Side-chain changes in a minibinder against dTDP-4-dehydrorhamnose 3,5-epimerase

The target is dTDP-4-dehydrorhamnose 3,5-epimerase from Lachnospiraceae.

Target sequence: MTFEKMPVDGCCLIKRNIPWDDRGCFSRLADIEEFKANGLNGRFVQISASKNYRKGTLRGMHMQAEPSAEEKLVCCVDGEVYDVCLDLRKDSPTYLKYCSAVLSEENGQAFYIPKGCAHGFVSLKDNSQLIYFMTSAYDPMSERGYRWNDPAFSIEWPVHPAVISEKDSKWPMIGDRDS

Starting binder sequence: SEEEIKEEIKELLKEFKYAQDKVMELSSKRTGGGVSPKKFAKYLEKSNEYSDRIKEVKDRIRELNRMLQ

In silico complex, binder last:
Amino acid sequence: MTFEKMPVDGCCLIKRNIPWDDRGCFSRLADIEEFKANGLNGRFVQISASKNYRKGTLRGMHMQAEPSAEEKLVCCVDGEVYDVCLDLRKDSPTYLKYCSAVLSEENGQAFYIPKGCAHGFVSLKDNSQLIYFMTSAYDPMSERGYRWNDPAFSIEWPVHPAVISEKDSKWPMIGDRDS
Amino acid sequence: SEEEIKEEIKELLKEFKYAQDKVMELSSKRTGGGVSPKKFAKYLEKSNEYSDRIKEVKDRIRELNRMLQ
């Protein structure tokens, strides 16, 4: 694995070598010692998957607040997504900024989302599948959501979302939260 | 023959690697922002062409493996 630092501090683009042979492939998605060697928390306690049938499926923007704040490793194991890390740490020099990566089965890349940052994506192909590794278990009291098209974030989604859940379409704008 | 089948698989794996490297290059061009929507769509379309070739290569390798049973 190689670990490329992104403009949002603590966000990394992780590049895997996925050797294929006549049997198929074997791919290590996470390795706690490689994460530790690169200053990342790799103690994942919950692993989830999503199947996204249509190109233009958008999920996000999601994070958990303290005390259940999480790091998240996002892997694409089928299809392709445009993956986004949104910095919501108020003391960060990149507050309200984002970085993005194209993750696909073929490129073997993964996105590491640090604590205090929200995650979202839009699928670029039909039948895109993600696997998520979280360092904290789901805690509904800590769950926070942010509007995918909030002008404060100015996220430049490369495709217009075709499918968004009702919940994700109705997260408040960040300006509405600040009284 | 069995040897001919194994040689074809070897050549297909080389083609797979080439196409995968192209997909990675095109992913890089779309990562980090600063690319116009028109360029993003062009790179995505070209990337899809290589991904389709990868699928064809995988399907052919599975077919050839069945012949070796």

Every structure and binding outcome described here comes from computation, and none has been measured.

The first mutant carries I9V and Q20I in the binder's first helix. I9 only grazes target D22, while Q20 hydrogen-bonds to the backbone of target E106. Predicted binding is essentially unchanged, and the starting design remains the parent sequence. V9 is as peripheral as I9. I20 cannot form a side-chain hydrogen bond but rests against E106, which may offset the loss.

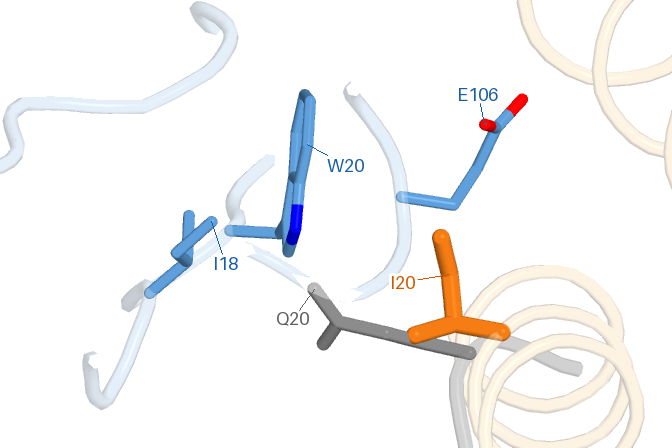
Q20I near target I18, W20 and E106, with the old side chain in gray, the new one in orange and target residues in blue. Each close-up shows one of several predicted models, with close polar atoms joined by dashes; the text counts only contacts that most of the models share.

Q20R replaces the same glutamine, the partner of the target E106 backbone, with a longer, positively charged residue. Predicted affinity is higher, and this mutant becomes the parent sequence. R20 hydrogen-bonds to the backbone of target I18, and binder S51 gains a hydrogen bond to E106, although binder I54 loses contact with it. Arginine's reach probably helps, and its charge may suit the acidic loops nearby.

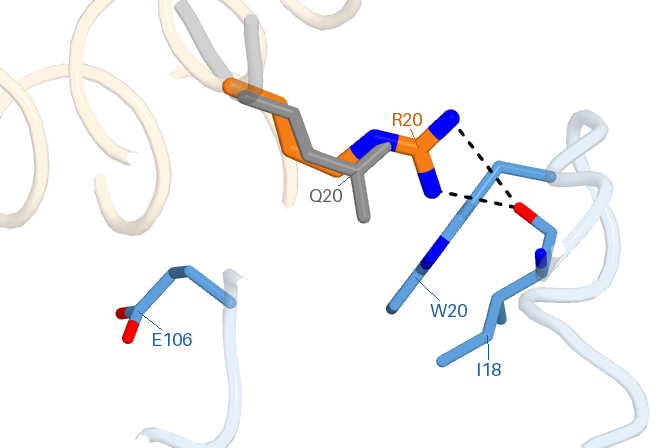
Q20R with target I18, W20 and E106.

S27E and R30H alter the end of the first helix. Both original residues touch target V102; S27 also hydrogen-bonds to target N107, and R30 forms a salt bridge with target E80. The pair is disfavored by the calculation and is dropped. E27 hydrogen-bonds to target S104 and N107 but lies close to E80, while H30 loses the salt bridge. Adding a negative charge beside E80 while removing a positive one plausibly explains the result.

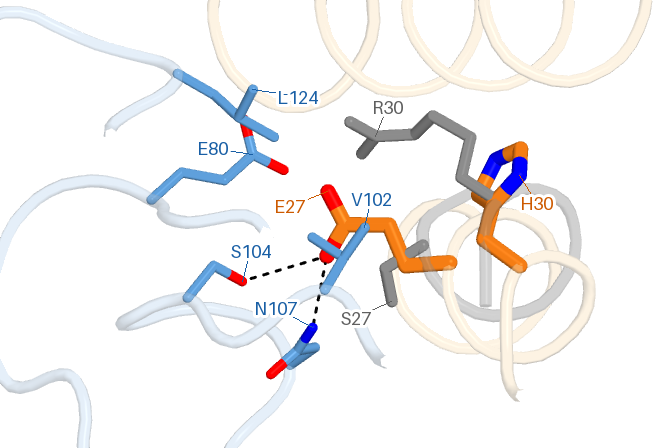
S27E and R30H among target E80, V102, S104, N107 and L124.

The next mutant combines F16N with F40I. F16 lies against target W20, and F40, in the second helix, sits among target Y82, V102, L124 and P158. Predicted binding is sharply reduced, with no reliable placement of the binder, so neither change is kept. Each removes an aromatic ring from a hydrophobic contact. The broader contact of F40 makes it a likely contributor, but the two effects cannot be separated.

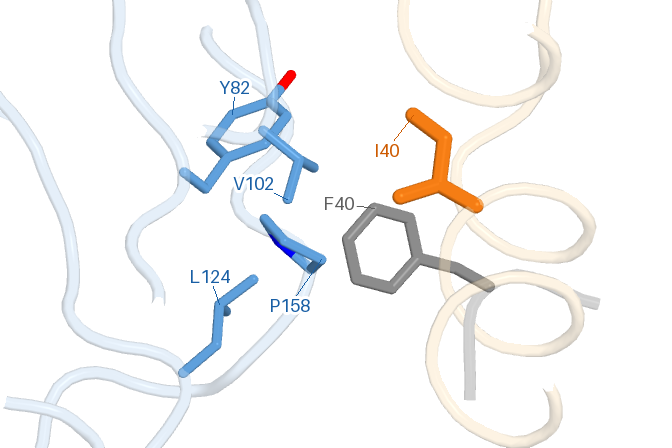
F40I with target Y82, V102, L124 and P158.

F16H alone puts a smaller, more polar ring in place of the phenylalanine that meets target W20. The change is predicted to be harmless but offers no clear gain, and the parent sequence stays. H16 still contacts W20, as binder R20 now does too. A flat ring appears sufficient here, even a polar one.

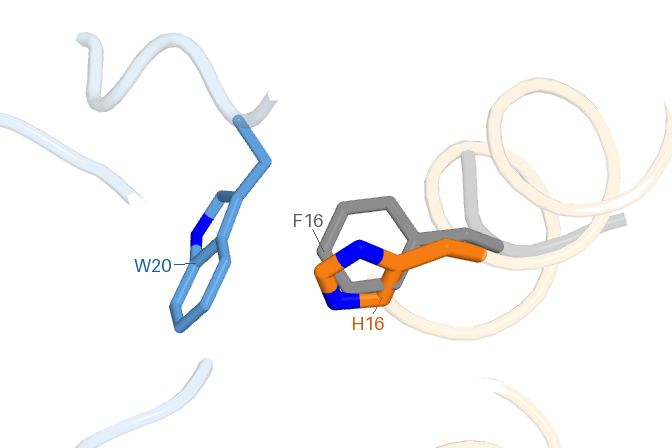
F16H beside target W20.

Y50H changes a second-helix residue that has no persistent contact with the target. The calculation is indifferent to it, and it is not retained. H50 also makes no lasting contact, consistent with a position outside the interface.

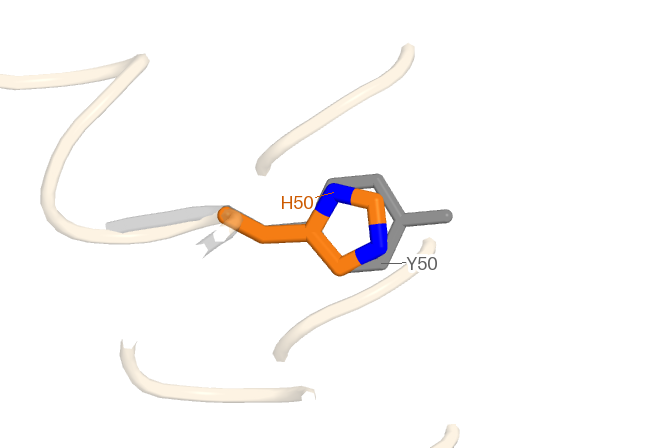
Y50H, with no target residue near enough to be drawn.

In M24Y, a tyrosine replaces the first-helix methionine that leans on target N107. This is predicted to destabilize the complex, so methionine stays. Y24 touches the same residue, and the contacts do not explain the difference. A rigid ring may simply fit less well than a flexible chain.

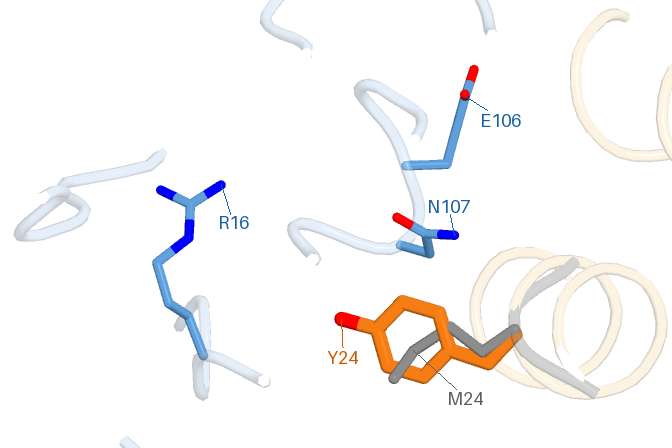
M24Y near target R16, E106 and N107.

S27T and R30M revisit the serine that hydrogen-bonds to target N107 and the arginine that pairs with target E80. Predicted affinity is lower, and the mutant is set aside. T27 keeps the hydrogen bond and M30 still meets target V102, but the salt bridge is gone, as is the hydrogen bond from binder T31 to the V102 backbone. Either these losses or threonine's extra methyl group could be responsible.

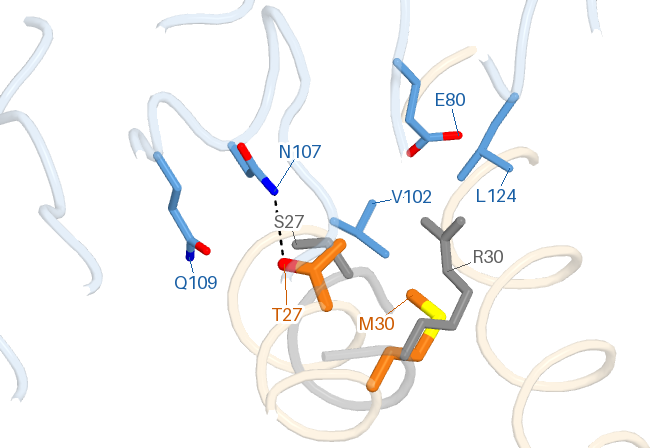
S27T and R30M with target E80, V102, N107, Q109 and L124.

F16H, at the contact with target W20, is next paired with L44H. L44, in the second helix, only brushes target K55, E80 and L124. The combination is predicted to stabilize the complex, and both changes enter the parent sequence. H16 stays against W20, while H44 hydrogen-bonds to E80 and lies against L124. Since F16H alone is neutral, the gain probably comes from L44H, whose ring can both donate a hydrogen bond to a carboxylate and cover a nonpolar side chain.

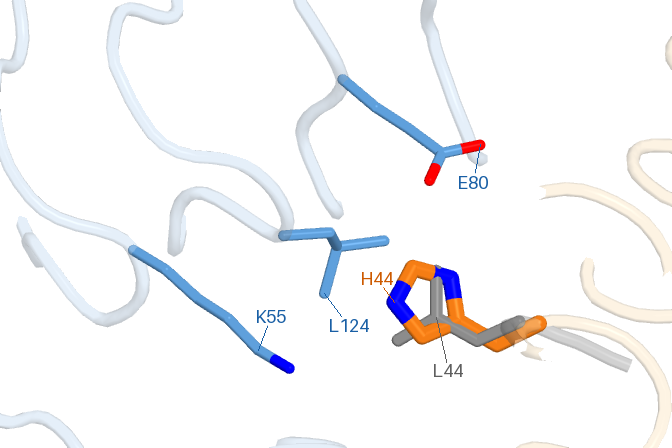
L44H with target K55, E80 and L124.

I9V, now on its own, shortens the residue that grazes target D22. Predicted binding is much the same, and I9 is retained. Valine makes the same marginal contact, suggesting that the missing carbon contributes little to the interface.

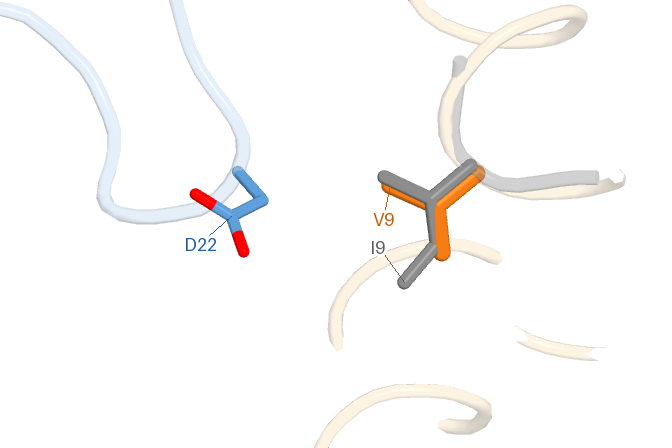
I9V near target D22.

Another mutant joins R30Y to I61A. R30 pairs with target E80 and touches target V102, while I61, late in the second helix, rests on target D22. The calculation strongly disfavors the pair, which is discarded. Y30 keeps the V102 contact without the salt bridge, and A61 no longer holds a contact with the target. The hydrogen bonds from binder T31 to the V102 backbone and from binder S51 to target K125 also disappear. Weakening both ends of the interface at once may account for the large effect.

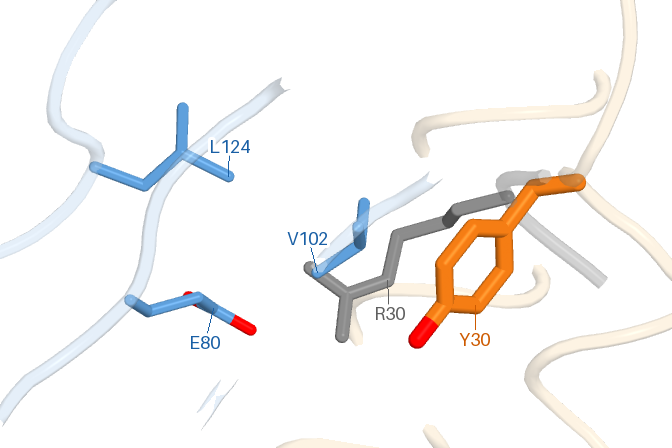
R30Y with target E80, V102 and L124.

F40Y and I54Y introduce two tyrosines into the second helix, where F40 occupies the patch around target Y82, V102, L124 and P158, and I54 touches target E106. The pair is predicted to be very harmful and is not adopted. No dependable bound structure emerges. A hydroxyl group may be poorly accommodated in the largely nonpolar patch, or the larger residue at 54 may crowd E106.

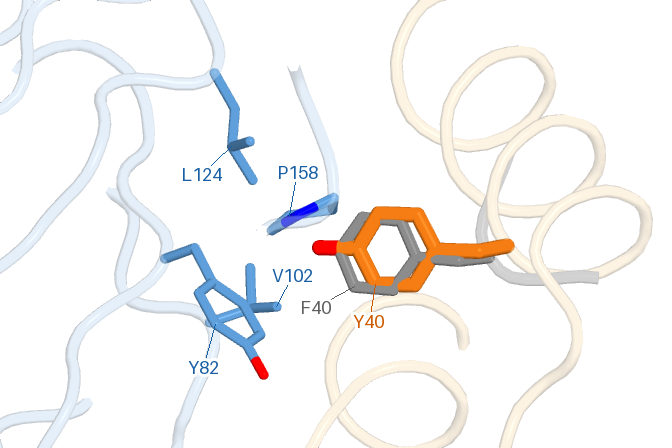
F40Y among target Y82, V102, L124 and P158.

L13H and N48I exchange polarity in opposite directions. Binder L13 lies against target D21, and N48 sits at the fringe of target E80 and K125. Predicted affinity is far lower, and the parent sequence stands. With the binder's position uncertain, the contacts offer no explanation. Histidine might disturb packing around position 13, and isoleucine might suit its charged neighbors poorly.

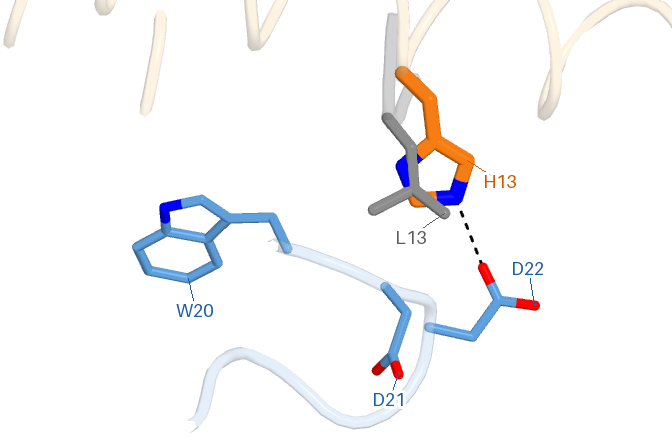
L13H near target W20, D21 and D22.

N48K and K58E both alter charge on the second helix. N48 has only slight contact with target E80 and K125, whereas K58 lies along target W20 and forms a salt bridge with target E105. Predicted binding is reduced, and neither change is carried forward. K48 finds no steady partner, and E58 loses the salt bridge and most of the W20 contact. Reversing the charge beside E105 is the likelier cause, although it is not tested alone.

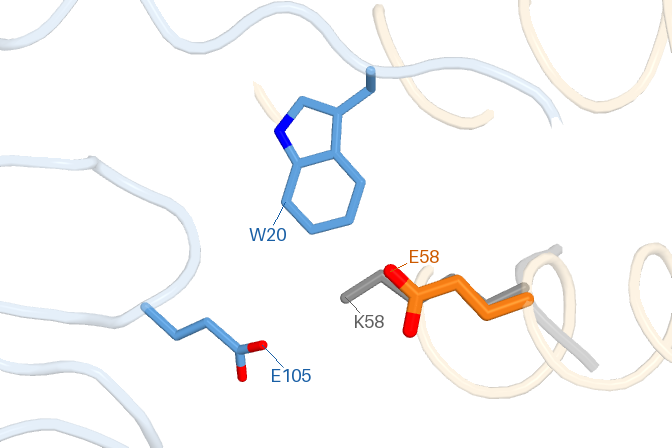
K58E with target W20 and E105.

R20Y and K58L replace two basic residues that both touch target W20. R20 also contacts target E106 and hydrogen-bonds to the target I18 backbone, and K58 pairs with target E105. The mutant is predicted to destabilize the complex severely and is rejected. It has no well-defined binding mode. Losing two positive charges beside acidic loops is a plausible cause, as is the bulk of tyrosine at a position that tolerates isoleucine.

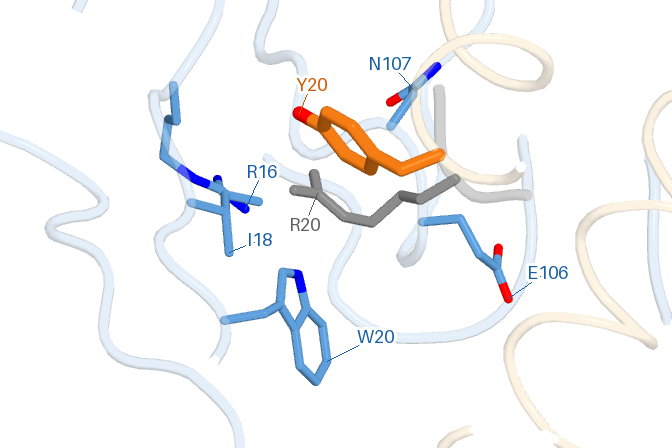
R20Y with target R16, I18, W20, E106 and N107.

R30M is next combined with T31A, in the loop between the helices. R30 makes the salt bridge to target E80, and T31 touches target A101 and hydrogen-bonds to the target V102 backbone. Predicted binding is improved, and this mutant becomes the parent sequence. M30 lies against V102, while A31 only skims target M6, L13 and S100. Elsewhere, binder S28 gains a hydrogen bond to target K15, binder V23 reaches target N107, and binder H44 packs against E80.

The salt bridge is therefore dispensable in this setting. H44, absent when R30M accompanies S27T, may satisfy E80 in its place, and alanine may let the loop settle differently. Neither change can be credited individually.

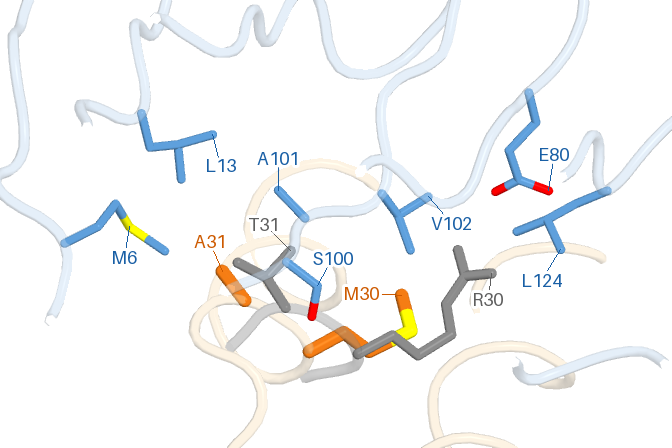
T31A and R30M with target M6, L13, E80, S100, A101, V102 and L124.

L13F and N65M both face the target loop that bears W20. Binder L13 touches target D21, and N65 hydrogen-bonds to the backbone of target D22. The changes are predicted to be harmful and are left out. F13 spreads across W20, D21 and D22, and M65 touches D22 without the hydrogen bond. Meanwhile, binder K58 loses its salt bridge to target E105, and binder I61 parts from D22. The added bulk may shift the binder enough to cost more than it gains.

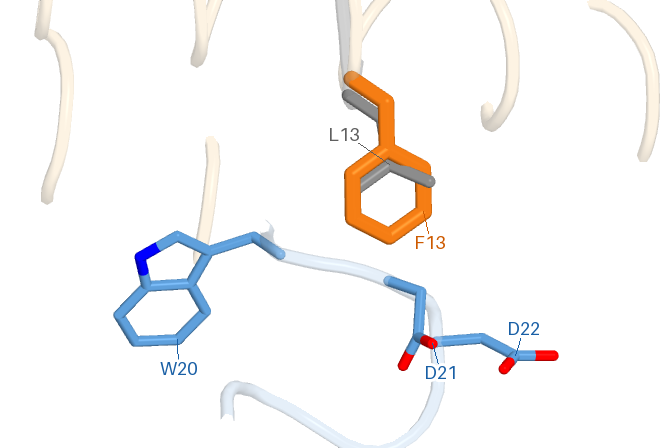
L13F against target W20, D21 and D22.

S27Y places a large ring at the small serine that touches and hydrogen-bonds to target N107. Predicted affinity is much lower, so serine is kept. Y27 hydrogen-bonds to target E80 and contacts target V102, S104 and N107, but the hydrogen bond to N107 is lost, and binder V23 and S51 come away from target E106. The ring probably wedges the helices off their preferred position, so its new contacts do not translate into better predicted binding.

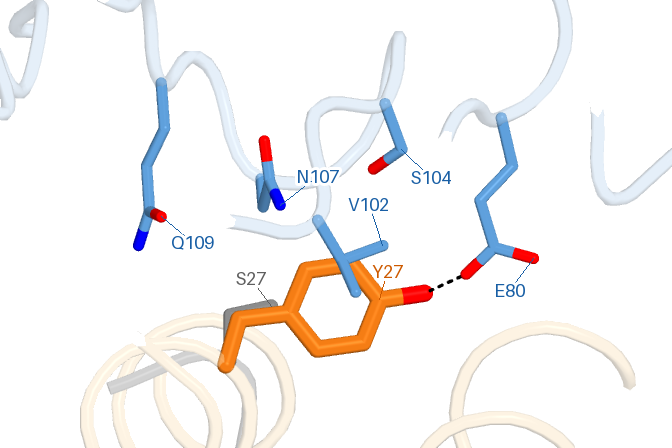
S27Y among target E80, V102, S104, N107 and Q109.

The best design carries F16H, Q20R, R30M, T31A and L44H. Its interface is modelled with confidence, and it is strongly favored by the calculation over the starting design.

Final binder sequence: SEEEIKEEIKELLKEHKYARDKVMELSSKMAGGGVSPKKFAKYHEKSNEYSDRIKEVKDRIRELNRMLQ

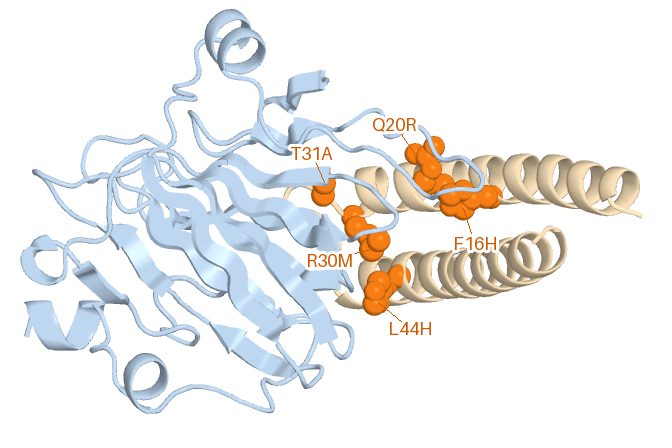
The final complex, with the target in pale blue, the binder in pale orange and side chains that differ from the start as orange spheres.

Against this target, the predictions favor long, basic side chains near W20 and the acidic loops: binder R20 to reach the target I18 backbone, and K58 to pair with target E105. Target W20 accepts either phenylalanine or histidine at binder position 16. Binder L13, I61 and N65 line target D21 and D22, and no mutant that replaces them is favored, although each is changed only alongside another residue.

Around target N107, the predictions favor a flexible methionine at binder position 24 and a small serine at 27. Toward the other end, they favor phenylalanine at 40 against target Y82, V102 and P158, and histidine at 44 as a hydrogen-bond partner for target E80. With that histidine present, methionine at 30 and alanine at 31 are favored together. Positions 9 and 50 appear to matter little. The features to avoid are tyrosine at 24 or 27 and, less certainly because they come from paired changes, acidic residues facing target E80 or E105 and replacements of binder F40.